# Minibinder mutations against a Sphingomonadales VOC family protein

A loop tryptophan marked the binding site on the target, a VOC family protein from Sphingomonadales, amid a surface rich in leucine and proline. The starting design was a helical minibinder of 82 residues.

Target sequence: MQMFGNYVLHHVGVIFPTITDAEDFIALMNLAEDYRGRVDQWDCLCIFTKPASGAAIELVIPAGGPLQRFNKGAGGVHHYAYEVADIGLASRDCESRGMNMLLPAPIKGAGDFLCNFIAPLSLRGVQIELVQPIRS

Starting binder sequence: NKKLKKQLKEFYKEVKEAYENGESLEKIEKMIIKFIKKVAKEHDSEPGEKVIFALVKVLLFSNNDEESLRNDLFEALEELIS

Modelled complex:
């Protein structure tokens, strides 16, 4: 099983304190929105851009809690999400190498993908998400 | 669920003691993940899921520093216990 060196970057998650900030970012960067939706598990609105030069941007707008307090409320880049073919196998491989997965089982993300996160202190504070696209 | 609330109160005390003893953030993270797995194994229910997601949210978004993690963790546990 090949590790992260061969995985494709799926998206970068960025926290924006307000929807106005997120929409301003999209306009200033001349990006295109793909879709948006609420993620009840994290109490946030997520806006995904269409991939341009490789990966999408997932703009995350919190409604409160730890998410709102991220980076002293300023927001910013939060996580990198890598696409995997089989999130179960990828998760077990991570654990065999001494990393810990945050969720006991993968969940549906903001889009048509399953996801889980590596415990950030396993990776010196770097936030990594594993994403398995759902094929219809 | 009485068993789950008892386990939460016990976990609260364990984590508080770990902080008082100066345990590393990595150790605290591992304690939380271990507790998440215990809840997932023993509580196939909405209250169990609520505990799991609340604790994962803390780990995922608390800036990986002692003050933020500590404050967010105890806030979440107090809400879950109440």
């Amino acid at each position: 099983m090949q590790m992260f060196g061969n995985y494709v970057l799926h998206h970068v998650g960025v926290i924006f304190p307000t929807i106005t900030d997120a929409e301003d970012f999209i306009a200033l960067m001349n990006l295109a929105e793909d879709y948006r939706g609420r993620v009840d598990q994290w109490d946030c609105l997520c806006i995904f851009t269409k991939p341009a030069s490789g990966a999408a941007i997932e703009l995350v707008i919190p409604a409160g809690g730890p998410l709102q307090r991220f980076n002293k409320g300023a927001g910013g880049v939060h996580h990198y999400a890598y696409e995997v073919a089989d999130i179960g196998l990828a998760s077990r491989d991570c654990e065999s190498r001494g990393m810990n997965m945050l969720l006991p089982a993968p969940i549906k993300g903001a889009g048509d993908f399953l996801c889980n996160f590596i415990a950030p202190l396993s990776l010196r504070g770097v936030q990594i998400e594993l994403v398995q696209p759902i094929r219809s | 669920n009485k068993k789950l609330k008892k386990q939460l109160k016990e976990f609260y005390k364990e984590v508080k003691e770990a902080y008082e003893n100066g345990e590393s953030l990595e150790k605290i993270e591992k304690m939380i993940i271990k507790f998440i797995k215990k809840v997932a194994k023993e509580h196939d229910s909405e209250p169990g899921e609520k505990v799991i997601f609340a604790l994962v949210k803390v780990l995922l978004f608390s800036n990986n520093d002692e003050e933020s993690l500590r404050n967010d963790l105890f806030e979440a546990l107090e809400e879950l216990i109440s």

All structures and binding effects were computed rather than measured, and may be mistaken.

The binder's third helix lay across the target's Trp42, Leu102 and His78, while its second helix reached Pro104 and Leu121. Each variant was built on the best design so far and compared with it.

## The Trp42 surface and its surroundings

Mutating the binder's lysine 57 to isoleucine left predicted binding about the same. Lysine had rested against the target's Trp42 and Pro66, and isoleucine kept both and added Leu67. A lysine's hydrocarbon stem may already supply what this greasy patch needs, and the lysine was retained.

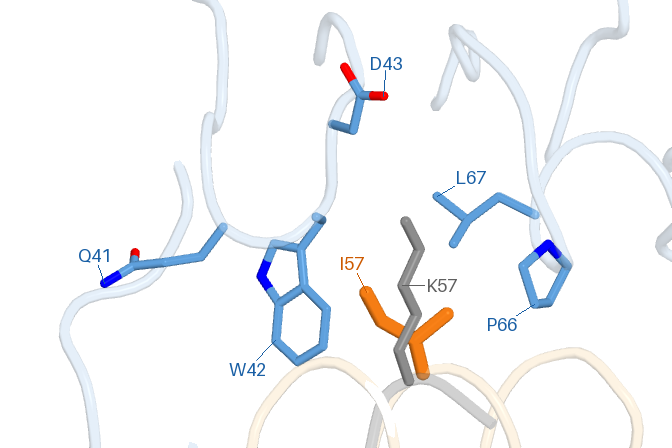
Lysine 57 to isoleucine near the target's Trp42, Pro66 and Leu67, with the old side chain gray, the new one orange and target residues blue. The close-ups each come from a single predicted structure, whose polar contacts are dashed; a bond that most other predictions lack is treated as absent in the text.

Alanine 40 to isoleucine, together with serine 62 to alanine, gave a predicted loss. Position 40 met the target's Pro104 before and after, while position 62 stayed clear of the target. The binder's Ile36 and Ile52 both left Pro104, suggesting crowding, although neither mutation was tested alone.

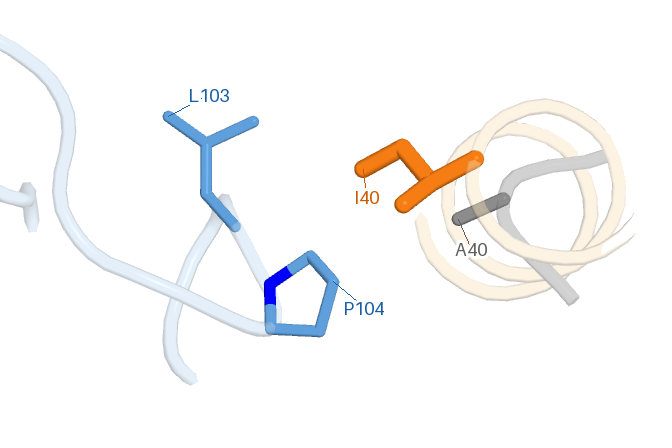
Alanine 40 to isoleucine beside the target's Leu103 and Pro104.

Glutamate 78 to aspartate, in the binder's fourth helix, made no appreciable difference to predicted binding. Neither acid had a lasting contact with the target, and the mutation was not kept.

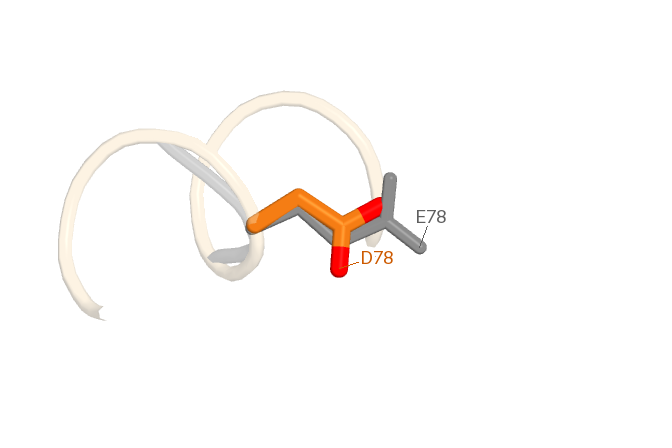
Glutamate 78 to aspartate, with no target residue near enough to be drawn.

## The second helix, from Leu121 to Pro104

Predicted binding was weaker when glutamate 29 was changed to leucine. The binder's glutamate had touched the target's Ala119 and Leu121 and formed a hydrogen bond to the Leu121 backbone. Leucine kept only the nonpolar contact with Leu121, and the binder's Asn64 also lost its hydrogen bond to the target's Gly125. This edge of the site probably rewards a polar tip that can pair with the backbone.

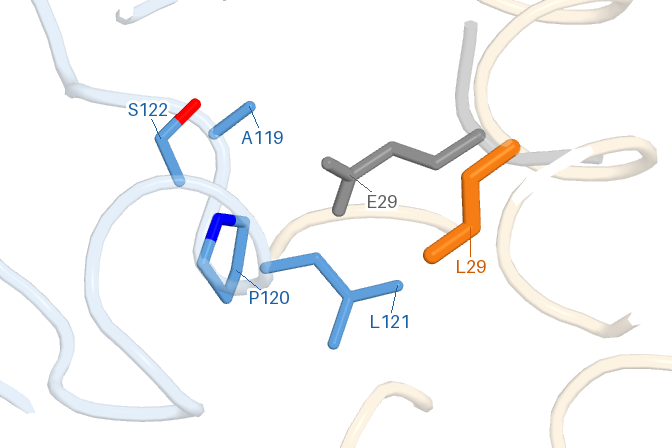
Glutamate 29 to leucine beside the target's Ala119, Pro120, Leu121 and Ser122.

Isoleucine 36 to leucine produced neither a predicted gain nor a loss. Both isomers leaned against the target's Pro104, so moving the branch point apparently mattered little. The starting sequence remained the best design so far.

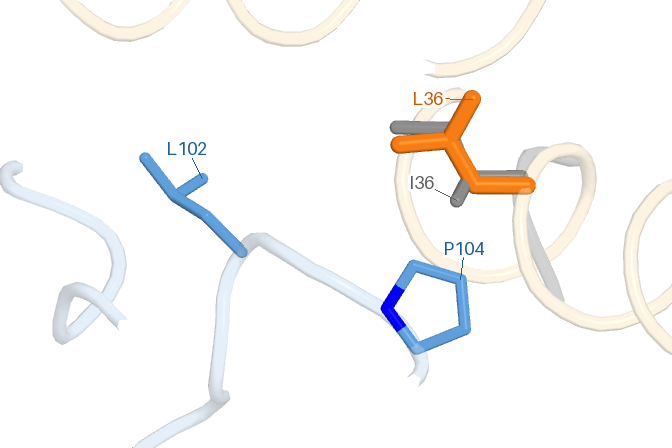
Isoleucine 36 to leucine near the target's Leu102 and Pro104.

Isoleucine 32 to valine with isoleucine 36 to methionine yielded a predicted gain, and both were carried forward. Position 32 was away from the target in either form. Met36 only grazed the target's Leu102 and Pro104, while the binder's Glu26 newly reached Leu121. A smaller residue paired with a more flexible one may have let the helix settle differently, but their contributions could not be separated.

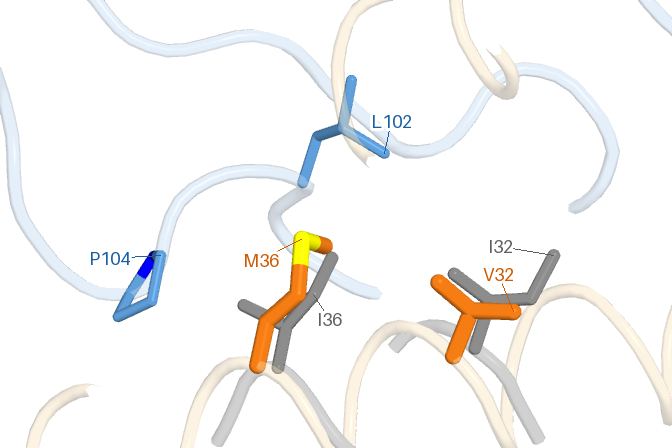
Isoleucine 36 to methionine and isoleucine 32 to valine, with the target's Leu102 and Pro104.

## The third helix near Pro66

With lysine 57 changed to alanine, predicted binding was essentially unchanged. In the best design so far, the lysine had hydrogen-bonded to the backbone of the target's Gln41 and lain against Trp42, Pro66 and Leu67. Alanine lost the bond and merely brushed that patch, while the backbone of the binder's Phe53 gained a hydrogen bond to Trp42. Lysine stayed, though neither its charge nor its length appeared essential.

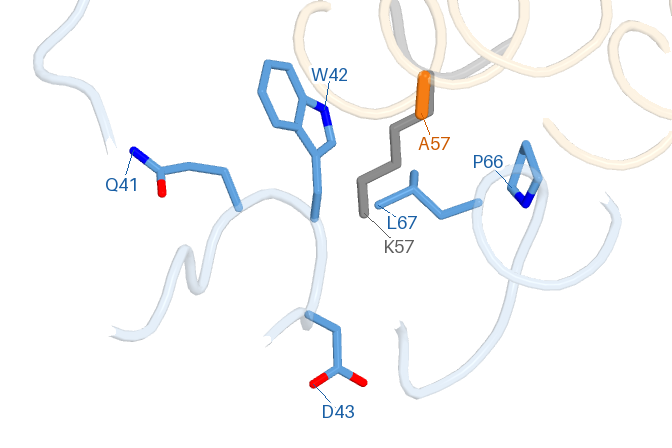
Lysine 57 to alanine near the target's Gln41, Trp42, Pro66 and Leu67.

Valine 58 to alanine was expected to help and joined the best design so far. Valine had made no persistent target contact, and alanine came only lightly against the target's Pro66. Elsewhere, the binder's Asn64 gained contacts with the target's Leu121 and Gly125, and its Asp72 with Pro66. The effect was probably indirect, perhaps because alanine suits a helix better than a β-branched residue does.

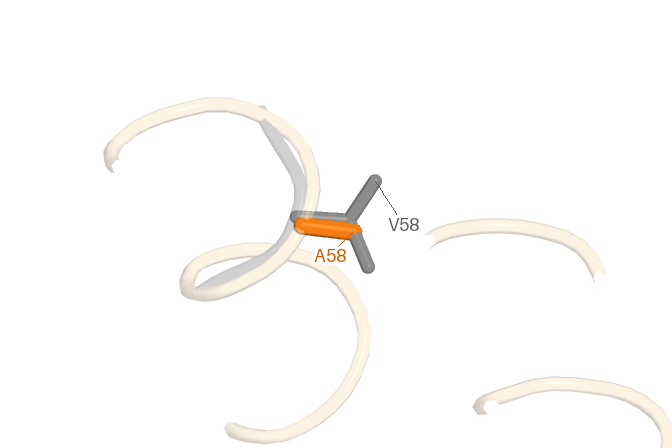
Valine 58 to alanine, with no target residue close enough to be shown.

## The Leu121 edge and the binder loop

A large predicted loss followed isoleucine 33 to phenylalanine combined with asparagine 63 to histidine. Phe33 kept the contact with the target's Leu102 and added Asn100 and Ala119, while His63 added the target's Asn71 to an existing contact with Phe70. However, the binder's Glu29 lost Ala119 and its hydrogen bond to the Leu121 backbone, and Asn64 lost contact with Leu121. Either new ring, or both, may have displaced the binder from this edge.

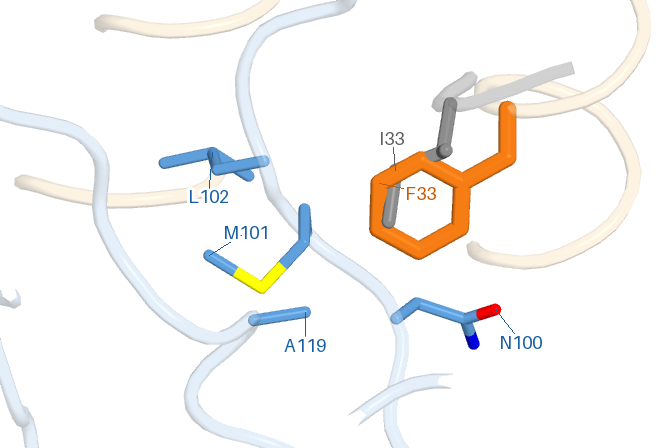
Isoleucine 33 to phenylalanine among the target's Asn100, Met101, Leu102 and Ala119.

Isoleucine 52 to asparagine, paired with asparagine 64 to aspartate, was expected to hurt. The polar Asn52 retained little of isoleucine's contact with the target's Pro104. Asp64 stayed against the target's Leu121 but lost Gly125 and the hydrogen bond to its backbone, plausibly because a carboxylate cannot donate one as an amide can. Either mutation could have accounted for the result.

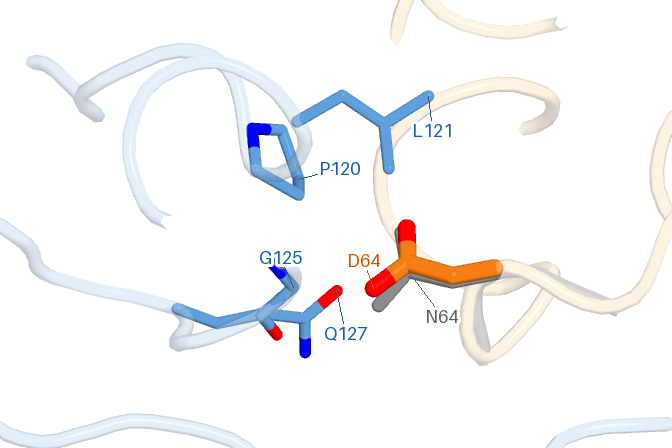
Asparagine 64 to aspartate near the target's Pro120, Leu121, Gly125 and Gln127.

Asparagine 64 to glutamine, made alone, also weakened predicted binding. Glutamine gave up the contacts with the target's Leu121 and Gly125, backbone hydrogen bond included, and found no stable replacement. The binder's neighboring Asn63 came away from Phe70 as well. Since the amide was preserved, side-chain length seemed to matter in this loop.

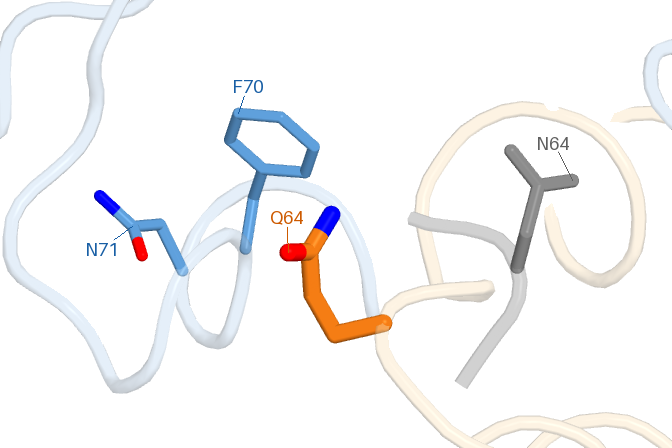
Asparagine 64 to glutamine, with the old binder laid onto the new pose and the target's Phe70 and Asn71 drawn.

## The surface from Trp42 to Pro104

Predicted binding held level when phenylalanine 53 was mutated to tyrosine. The new ring kept the target's Gln41, Trp42 and Ile107 and added Leu103, but the binder's Leu60 and Phe61 lost contact with Trp42. The hydroxyl formed no new hydrogen bond to the target, and phenylalanine was retained.

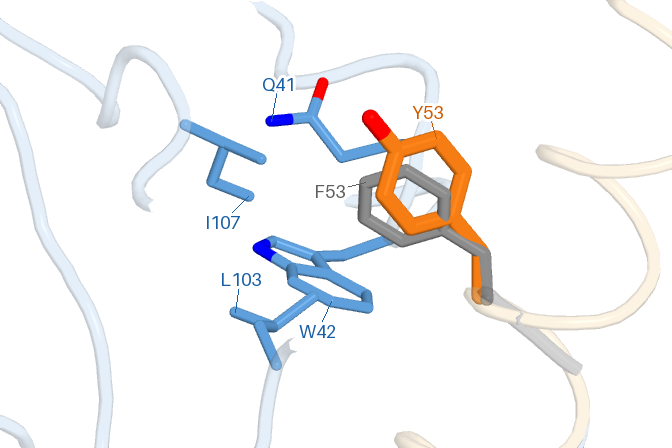
Phenylalanine 53 to tyrosine among the target's Gln41, Trp42, Leu103 and Ile107.

Alanine 40 to tryptophan had no clear effect on predicted binding and was not adopted. Tryptophan kept the target's Pro104 and extended to Ala105, while the binder's Asp65 lost a salt bridge to the target's Lys72. The position evidently had room for a large ring, so size alone was unlikely to explain the earlier loss with isoleucine there.

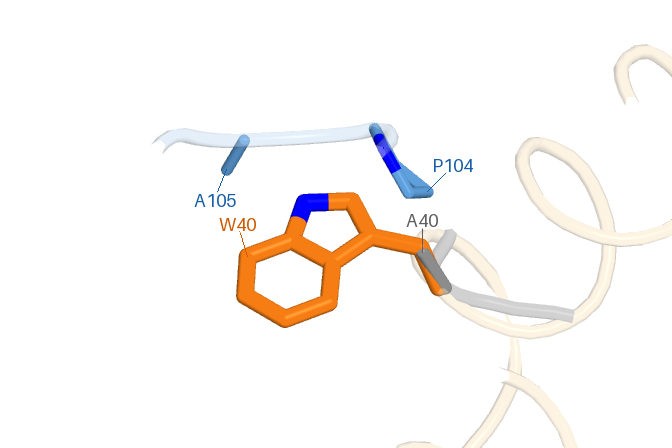
Alanine 40 to tryptophan beside the target's Pro104 and Ala105.

Valine 56 to glycine made predicted binding stronger, and this variant became the best design so far. Valine had sat against the target's Trp42, Leu102 and Leu103, whereas glycine only skimmed the first two. The binder's Phe53 now reached Leu103, and its Asn64 gained a hydrogen bond to the target's Gln127, although Ile33 left Leu102 and Lys57 lost its bond to Gln41. Glycine usually destabilizes a helix, but here removing the side chain may have allowed a better fit.

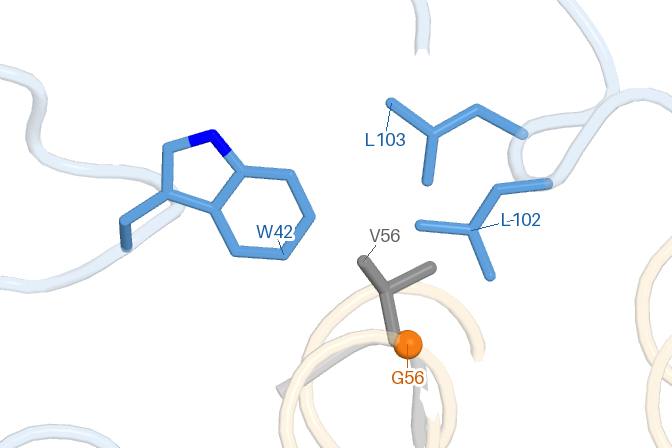
Valine 56 to glycine facing the target's Trp42, Leu102 and Leu103.

## The third and fourth helices around Trp42 and Pro66

Phenylalanine 61 to alanine with aspartate 72 to tryptophan left predicted binding roughly where it was, and neither was kept. Alanine held on to the target's Pro66 and Leu67 but gave up Ile15, Trp42 and His78. Trp72 stayed on Pro66 and replaced aspartate's salt bridge to the target's Arg69 with side-chain packing. The binder's Asn64 lost its hydrogen bonds to Gly125 and Gln127. The new ring may have offset these losses, but the contacts did not settle the question.

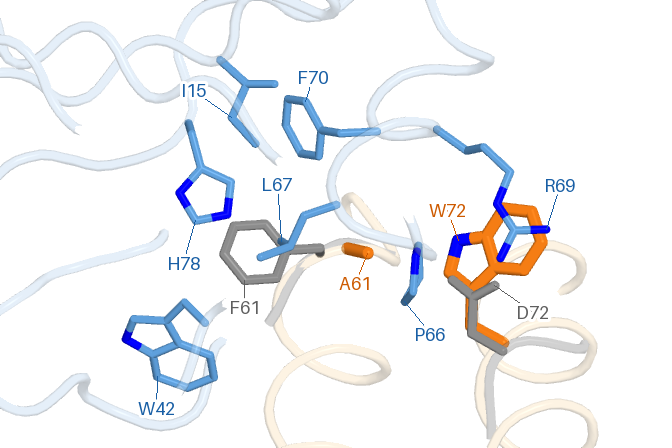
Phenylalanine 61 to alanine and aspartate 72 to tryptophan, with the target's Ile15, Trp42, Pro66, Leu67, Arg69 and His78.

Glycine 56 to isoleucine resulted in a predicted loss. Isoleucine restored the contacts valine had made with the target's Trp42, Leu102 and Leu103, while the binder's Phe53 lost Leu103 and Asn64 lost its bond to Gln127. This mirrored the earlier mutation and suggested that a branched side chain here props the helix away from its preferred position.

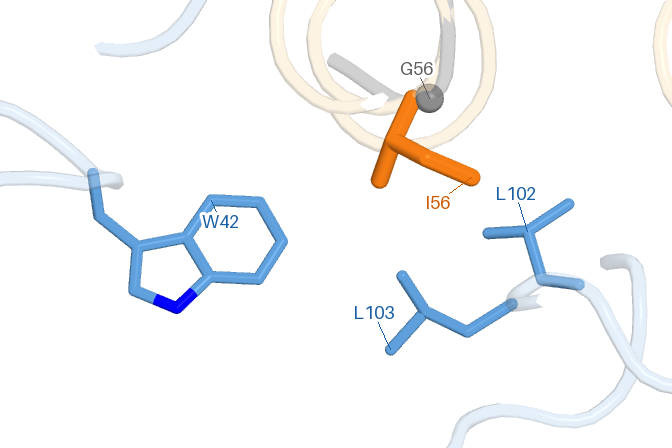
Glycine 56 to isoleucine facing the target's Trp42, Leu102 and Leu103.

## What the target favored in a binder

The best design overall carried isoleucine 32 to valine, isoleucine 36 to methionine, valine 56 to glycine and valine 58 to alanine. Its predicted binding was far stronger than that of the starting design, and its interface was modelled with confidence.

Final binder sequence: NKKLKKQLKEFYKEVKEAYENGESLEKIEKMVIKFMKKVAKEHDSEPGEKVIFALGKALLFSNNDEESLRNDLFEALEELIS

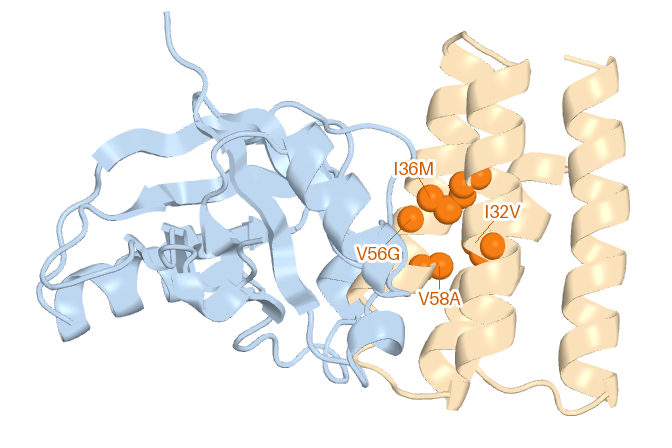
The final complex, with the target pale blue, the binder pale orange and side chains that differ from the start as orange spheres.

The predictions favored a nonpolar third helix across the target's Trp42 and Leu102. The binder's Phe53, Leu59, Leu60 and Phe61 formed this core, with the Leu60 backbone hydrogen-bonded to the target's His78. Tyrosine served equally at 53, positions 59 and 60 were never varied, and alanine at 61 was tolerated in a variant that also had tryptophan at 72. Small residues were preferred within this helix, namely glycine at 56 and alanine at 58, while position 57 was permissive.

At the target's Leu121 and Gly125, the predictions favored polar side chains able to hydrogen-bond to the backbone: glutamate at binder position 29 and asparagine at 64. The binder's Lys37, Asp65, Asp72 and Glu75 added salt bridges to the target's Glu95, Lys72 and Arg69, though their individual value was not established.

The predictions argued against branched side chains at 56, leucine at 29 and glutamine at 64. They also disfavored three pairs: rings at 33 and 63, Asn52 with Asp64, and Ile40 with Ala62. On this surface, enlarging a side chain to reach more of the target did not reliably strengthen predicted binding.